# Antibody Fv swaps against a Hyphomicrobiales pilus assembly protein

The target is a pilus assembly protein from Hyphomicrobiales, and the sequence shown may represent one domain of it. The binder is an antibody Fv of 228 residues, numbered sequentially along each chain.

Target sequence: MRNATITAFARSTHGTSAVEFALLSPLYFLLMAGMAAYGLYLGTSHSLQQVAADAARAAIAGLSADERHEIALDYVAANAGTYPLIEAEHLTVGARDGEAGRFVVSLDYDARSLPIWNLFDGLPLPQVTIVRRAAIRIGGF

Starting heavy and light chains: VH: EVQLVESGGGLVQPGRSLKLSCLASGSPLSRYSMKWIRQAPGKGLEWVASISRDSALIYYADTVKGRFTISRDNARNTLYLQMTSLRSEDTALYYCAAKKRLPYGFALAFWGPGTVVTVSS VL: EIVLTQSPTTMAASPGEKVTLNCLASSSVRTITWYQQKSGASPKLWIYGTSNLASGVPNRFSGSGSGTSYSLAISSMEAEDVATYYCLHEDDDGGLTFGAGTKLELK

The site centers on a helical stretch of the target, A65 to D74, preceded by loop residues L63 and S64. It combines four acids (D66, E67, E70 and D74) with R68, H69 and the nonpolar I71 and L73. In the starting design, heavy K99 forms a salt bridge with target D66, heavy R53 with target E70 and D74, and heavy R101 with target D74. Heavy F106 rests against the helix, while the light chain meets target L63 and A65.

All structures and binding outcomes here are computational predictions, and none has been measured. Each mutant is built from and compared with the current lead, the best design up to that point.

## Light T31G

Light T31, in CDR-L1, only grazes target L63. With glycine in its place, predicted affinity is essentially unchanged, and the starting design remains the current lead. The glycine makes no persistent contact, which suggests that the threonine contributes little in this setting.

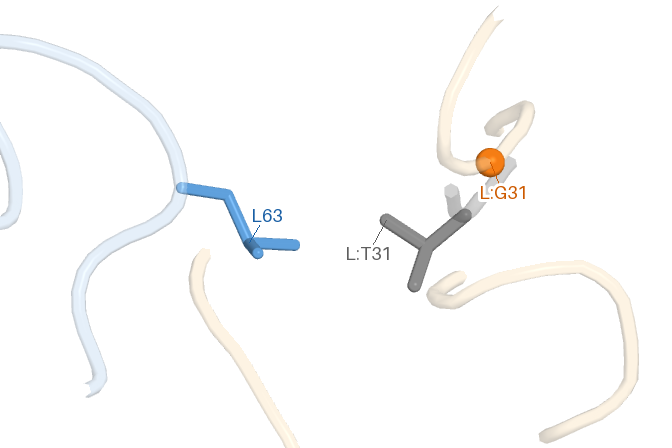
Light T31G near target L63, with the old side chain gray, the new one orange and target residues blue, as in all close-ups. Dashes in these pictures mark polar contacts in a single prediction; the text counts only contacts that most of the models share.

## Heavy L57R

Heavy L57, in CDR-H2, lies against target H69. Swapping it for arginine makes predicted affinity fall sharply, and the leucine stays. The mutant has no reliable modelled pose, so its contacts cannot be read. A long, charged side chain may fit poorly where a compact nonpolar one covers the histidine ring.

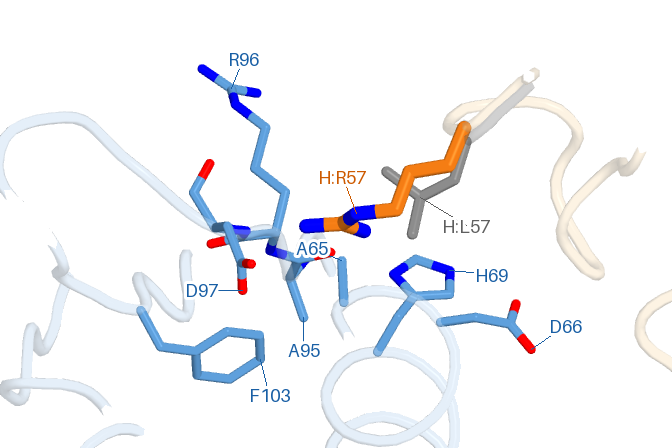
Heavy L57R overlaid on the current lead's pose, with target residues including A65, D66, H69 and R96.

## Heavy L57H

This swap replaces the same leucine, beside target H69, with histidine. The mutant is far less likely to bind, by the model, and is set aside. Again no trustworthy pose emerges. Histidine is shorter than arginine and usually neutral, so length and charge alone seem insufficient explanations. Both replacements are polar, pointing to a preference for leucine's nonpolar surface or branched shape.

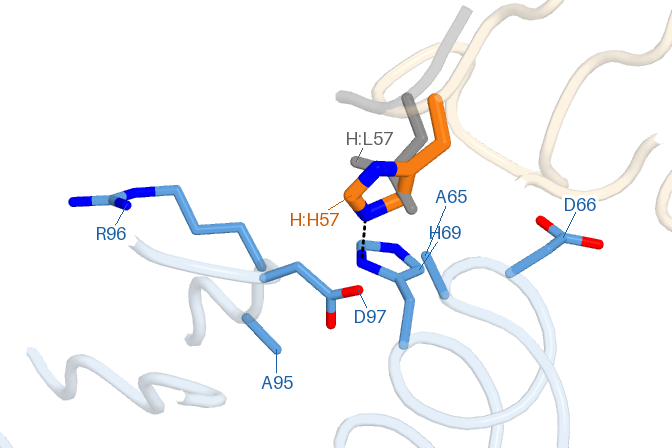
Heavy L57H with target residues including A65, D66, H69 and R96.

## Heavy K35R

Heavy K35, in CDR-H1, has no lasting contact with the target. Predicted affinity rises with arginine, and this mutant becomes the current lead. Heavy R35 forms a salt bridge with target D66, and heavy D54 now also packs against target H69. Since the charge is unchanged, the benefit probably comes from geometry: arginine reaches slightly farther than lysine and offers several hydrogen-bond donors to a carboxylate.

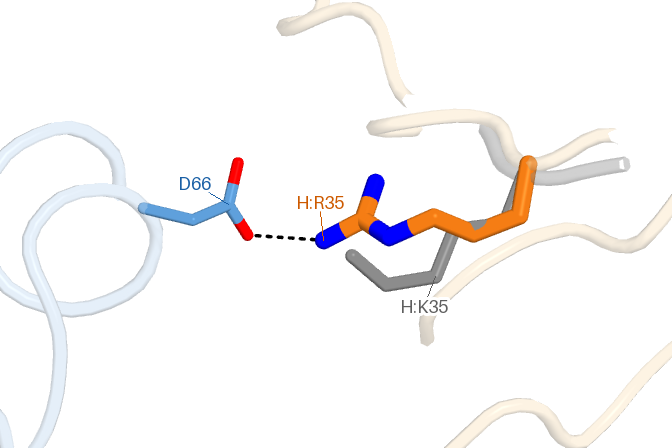
Heavy K35R and target D66.

## Heavy Y59W + light D92N

Heavy Y59, in CDR-H2, brushes target A65. Light D92, in CDR-L3, shares a backbone-to-backbone hydrogen bond with that alanine and forms a salt bridge with target R68. The double mutant is more likely to bind, by the model, and both swaps are carried forward.

Heavy W59 lies against target A65 and D66. Light N92 preserves the backbone bond and meets target R68 through a hydrogen bond instead of a salt bridge. The larger ring may fill space at the start of the helix, while the amide removes a negative charge facing an acidic site. Their separate contributions are unresolved.

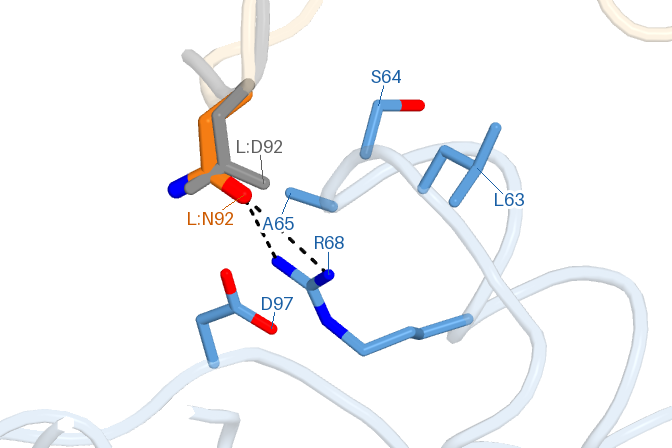
Light D92N with target L63, S64, A65, R68 and D97.

## Heavy S52K

Heavy S52, in CDR-H2, sits just within reach of target D66 and H69. Lysine here brings a steep fall in predicted affinity, so serine is retained. The model cannot place the mutant with confidence. Although a positive charge might seem suited to target D66, there may be room only for a small side chain.

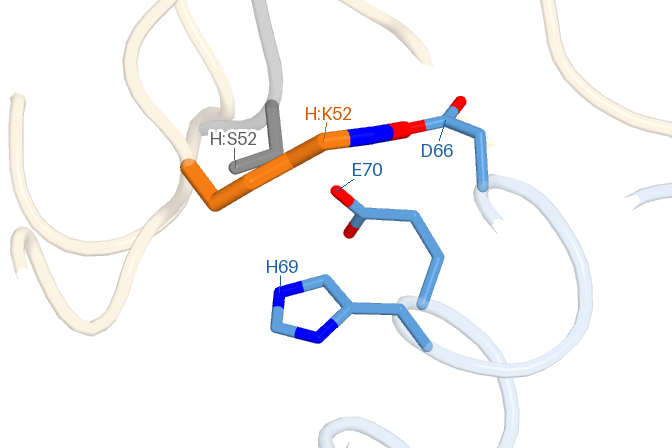
Heavy S52K with target D66, H69 and E70.

## Heavy Y32R + heavy K99R + light G95T

Heavy K99, in CDR-H3, forms salt bridges with target D66 and E67 in the current lead. Neither heavy Y32 in CDR-H1 nor light G95 in CDR-L3 contacts the target consistently. Together the three swaps raise predicted affinity, and all enter the current lead.

Heavy R99 bridges target D66 and E70, hydrogen-bonds to the D66 backbone and packs along D66 and E67. Heavy R32 and light T95 still make no stable contact. Elsewhere, heavy R53 lets go of target E70, and light N92 adds a hydrogen bond involving backbone with target R68. The richer network around heavy R99 is a plausible source of the gain, but added positive charge or altered loop shape from the other swaps could also contribute.

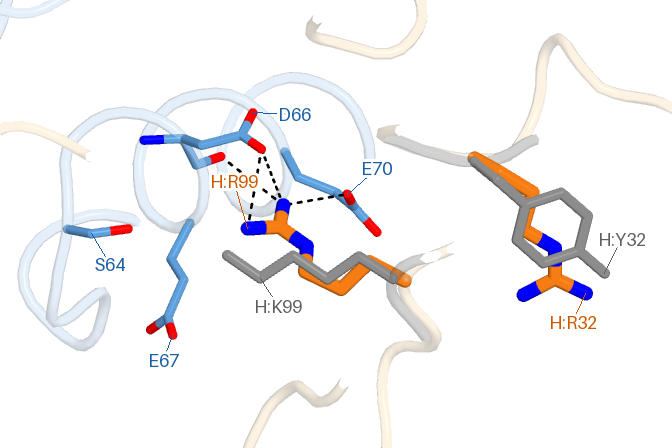
Heavy K99R and heavy Y32R with target S64, D66, E67 and E70.

## Light D91G + light N92D

Light D91, in CDR-L3, skims target L63 and S64, while light N92 hydrogen-bonds to target A65 and R68. Predicted affinity falls for this pair, and neither swap is kept.

Light G91 only grazes target S64. Light D92 keeps the backbone bond to target A65 and regains the R68 salt bridge, but sits near the like-charged target D97. Heavy L57 also loses a contact it had been making with target R96. Repulsion may offset the salt bridge, or glycine may loosen the loop; this mutant cannot distinguish the two.

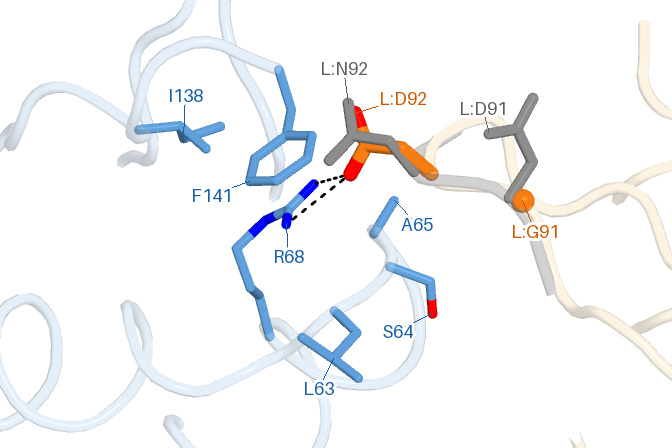
Light N92D and light D91G with target residues including L63, S64, A65 and R68.

## Heavy S52F + heavy R53Y + heavy D54E

These swaps alter three consecutive CDR-H2 residues. Heavy S52 lightly touches target D66 and H69, heavy R53 lies on target L73 and pairs with D74, and heavy D54 packs against and hydrogen-bonds to target H69. By the model, the mutant is much less likely to bind, and the current lead stands.

No dependable pose is obtained. Phenylalanine, like lysine before it, may crowd heavy position 52. However, tyrosine also removes a salt-bridging charge and glutamate lengthens a hydrogen-bonding side chain, so no single swap can be blamed.

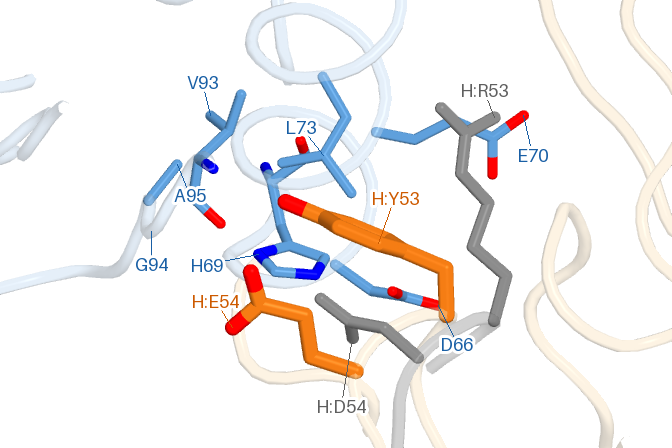
Heavy R53Y and heavy D54E overlaid on the current lead's pose, with target residues including D66, H69, E70 and L73.

## Light D91N

Here light D91, in marginal contact with target L63 and S64, alone becomes asparagine. Predicted affinity rises, making this mutant the current lead. Light N91 touches the same two residues just as faintly, so direct contacts do not explain the gain. Removing a negative charge while preserving side-chain shape may ease the approach to the acidic helix. The earlier glycine removed that charge too, but also lost the side chain and came with a new acid next door.

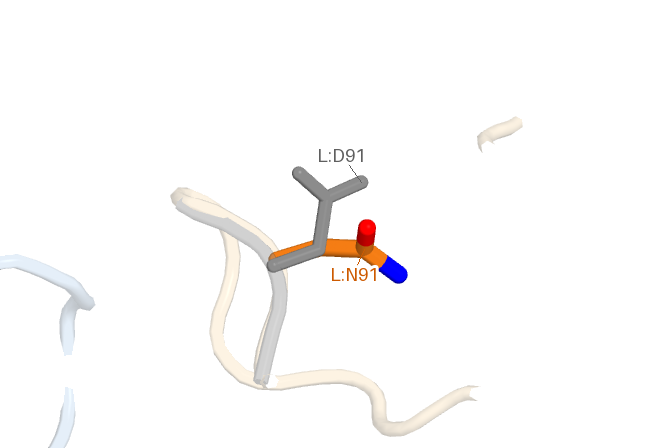
Light D91N, with no target residue close enough to be drawn.

## Heavy R99S

Heavy R99 engages target D66, E67 and E70 through salt bridges, packing and a backbone hydrogen bond. Shortening it to serine causes a large fall in predicted affinity, and arginine is retained. Heavy S99 has no persistent target contact. Heavy S33 gains a hydrogen bond involving backbone with target E70, and light E90 is no longer close to target E67, but these shifts evidently do not compensate. The acidic cluster appears to need a long, positive partner here.

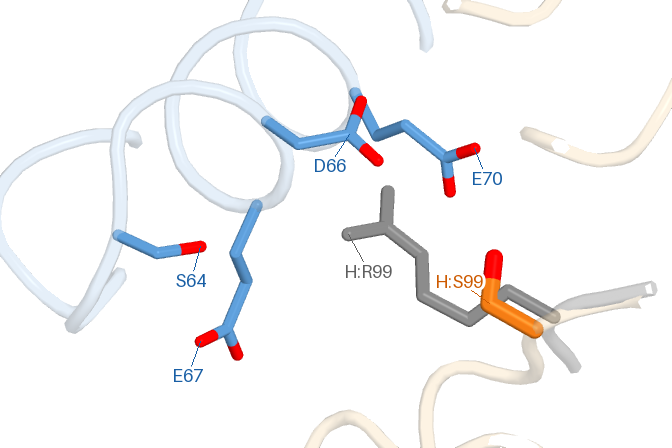
Heavy R99S with target S64, D66, E67 and E70.

## Heavy R53S + heavy F106Y

Heavy R53 contacts target L73 and D74, and heavy F106, in CDR-H3, covers target E67, E70 and I71. With both swapped, the Fv is less likely to bind, by the model, and the pair is dropped.

Heavy S53 hydrogen-bonds to target E70 but loses both of the arginine's contacts. Heavy Y106 packs only on target E67 and I71, and heavy R99 loses its salt bridge to E70. The new hydrogen bonds probably cannot replace the lost charge pairs and packing, although either swap could be responsible on this evidence.

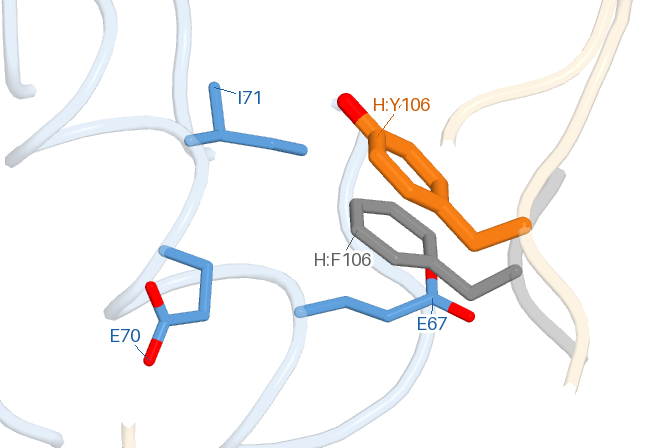
Heavy F106Y from the double mutant, with target E67, E70 and I71.

## Heavy F106Y

This mutant changes only the phenylalanine lying over target E67, E70 and I71. Predicted affinity holds about level, and the current lead keeps heavy F106. The tyrosine packs on target E67 alone; heavy R99 loses its bond to the target D66 backbone, while heavy D54 gains packing on target H69. Either aromatic ring seems acceptable, which suggests that the preceding loss comes from heavy R53S, alone or in combination.

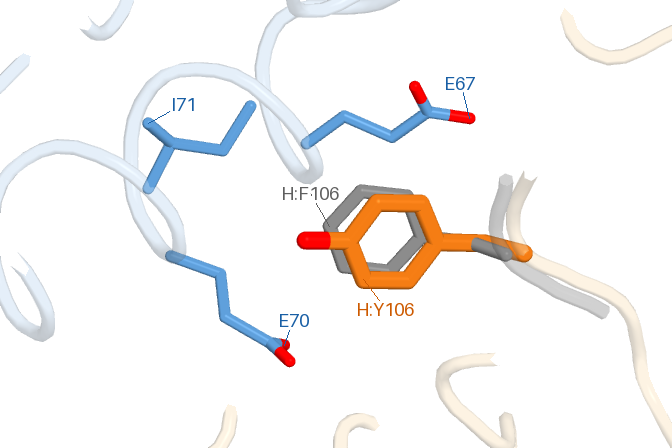
Heavy F106Y as a single swap, with target E67, E70 and I71.

## Heavy R53S + heavy A56E

Heavy R53 contacts target L73 and D74, while heavy A56, in CDR-H2, makes a backbone hydrogen bond with R96 on a target strand. The combination lowers predicted affinity and is not adopted.

Heavy S53 barely reaches target L73 and has no link to D74. Heavy E56 retains the backbone bond and adds a salt bridge to target R96. That new pair evidently does not outweigh the costs, which may include both losing the arginine and placing another acid near a negative surface.

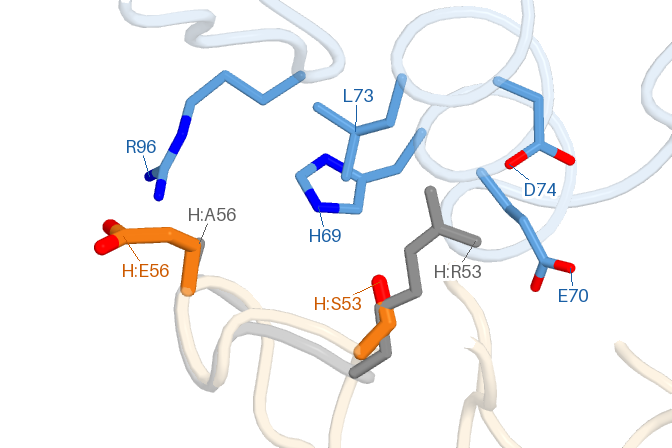
Heavy R53S and heavy A56E with target H69, E70, L73, D74 and R96.

## Heavy R99P + light D93S + light G94I

Heavy R99 sits among target D66, E67 and E70. In CDR-L3, light D93 grazes target A65, and light G94 grazes S64 and A65. Predicted affinity falls steeply, and all three swaps are discarded.

The mutant yields no convincing pose. Proline, like serine, lacks the arginine's charge and reach, which could be enough to explain the loss. It may also distort CDR-H3, and the light-chain swaps may carry costs of their own.

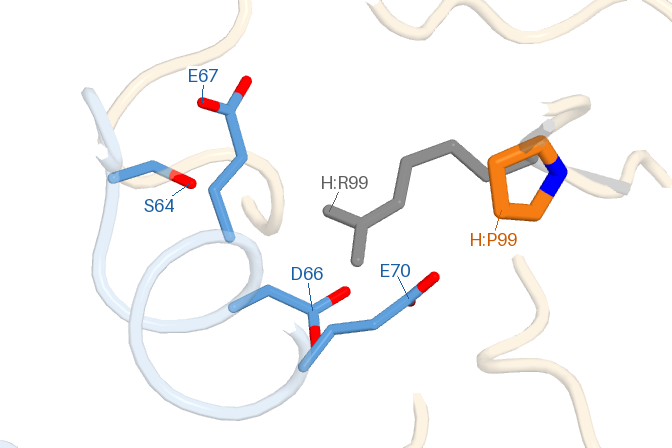
Heavy R99P overlaid on the current lead's pose, with target S64, D66, E67 and E70.

## Heavy A56D

Heavy A56, with its backbone hydrogen bond to target R96, becomes aspartate. The model rates this mutant less likely to bind, so alanine stays. Heavy D56 keeps the backbone bond, adds a salt bridge to target R96 and packs against target H69, so the contacts do not account for the fall. Stripping water from the carboxylate, or placing it near other acids, may cost more than the bridge returns. Glutamate at this position may have paid a similar price.

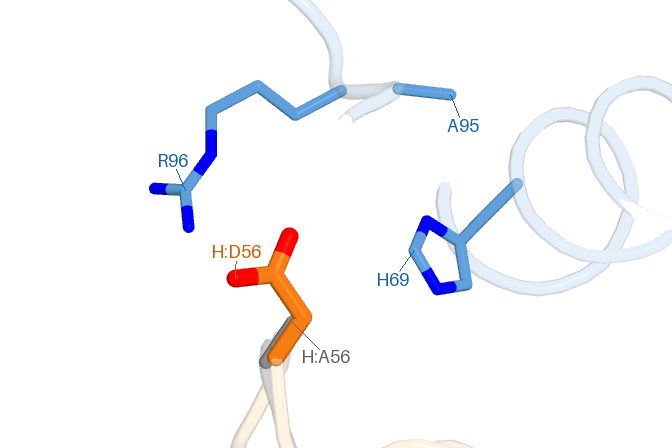
Heavy A56D with target H69, A95 and R96.

## The final design and the target's preferences

The best design overall is the lead established by light D91N. It carries heavy Y32R + K35R + Y59W + K99R and light D91N + D92N + G95T. Its predicted affinity is far above that of the starting design, and its interface is modelled with confidence.

Final heavy and light chains: VH: EVQLVESGGGLVQPGRSLKLSCLASGSPLSRRSMRWIRQAPGKGLEWVASISRDSALIWYADTVKGRFTISRDNARNTLYLQMTSLRSEDTALYYCAARKRLPYGFALAFWGPGTVVTVSS VL: EIVLTQSPTTMAASPGEKVTLNCLASSSVRTITWYQQKSGASPKLWIYGTSNLASGVPNRFSGSGSGTSYSLAISSMEAEDVATYYCLHENNDGTLTFGAGTKLELK

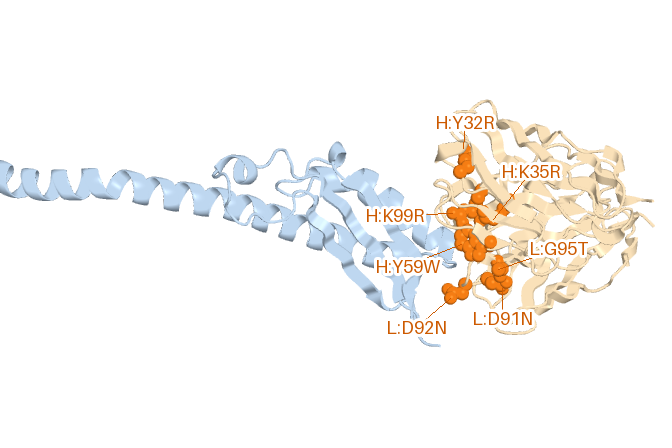
The whole final complex, with the target pale blue, the binder pale orange and side chains that differ from the start shown as orange spheres.

The predictions favor well-placed arginines along the target's acidic helix. Heavy R35 and R99 converge on target D66, supported by a hydrogen bond from heavy S33, and heavy R99 also pairs with target E70. Heavy R53 and R101 meet target D74, though heavy R101 is never varied. Around these charges, the favored arrangement has nonpolar heavy L57 against target H69 and R96, heavy W59 against target D66, and phenylalanine or tyrosine at heavy 106. On the light chain, the model prefers neutral amides at 91 and 92, with light N92 hydrogen-bonding to target A65 and R68.

The predictions argue against bulky residues at heavy 52, polar replacements at heavy 57, acids at heavy 56, and shortening the arginine at heavy 99 or, less certainly, heavy 53. Offering the target's arginines an acidic partner brings no predicted gain in these mutants, even when the salt bridge forms.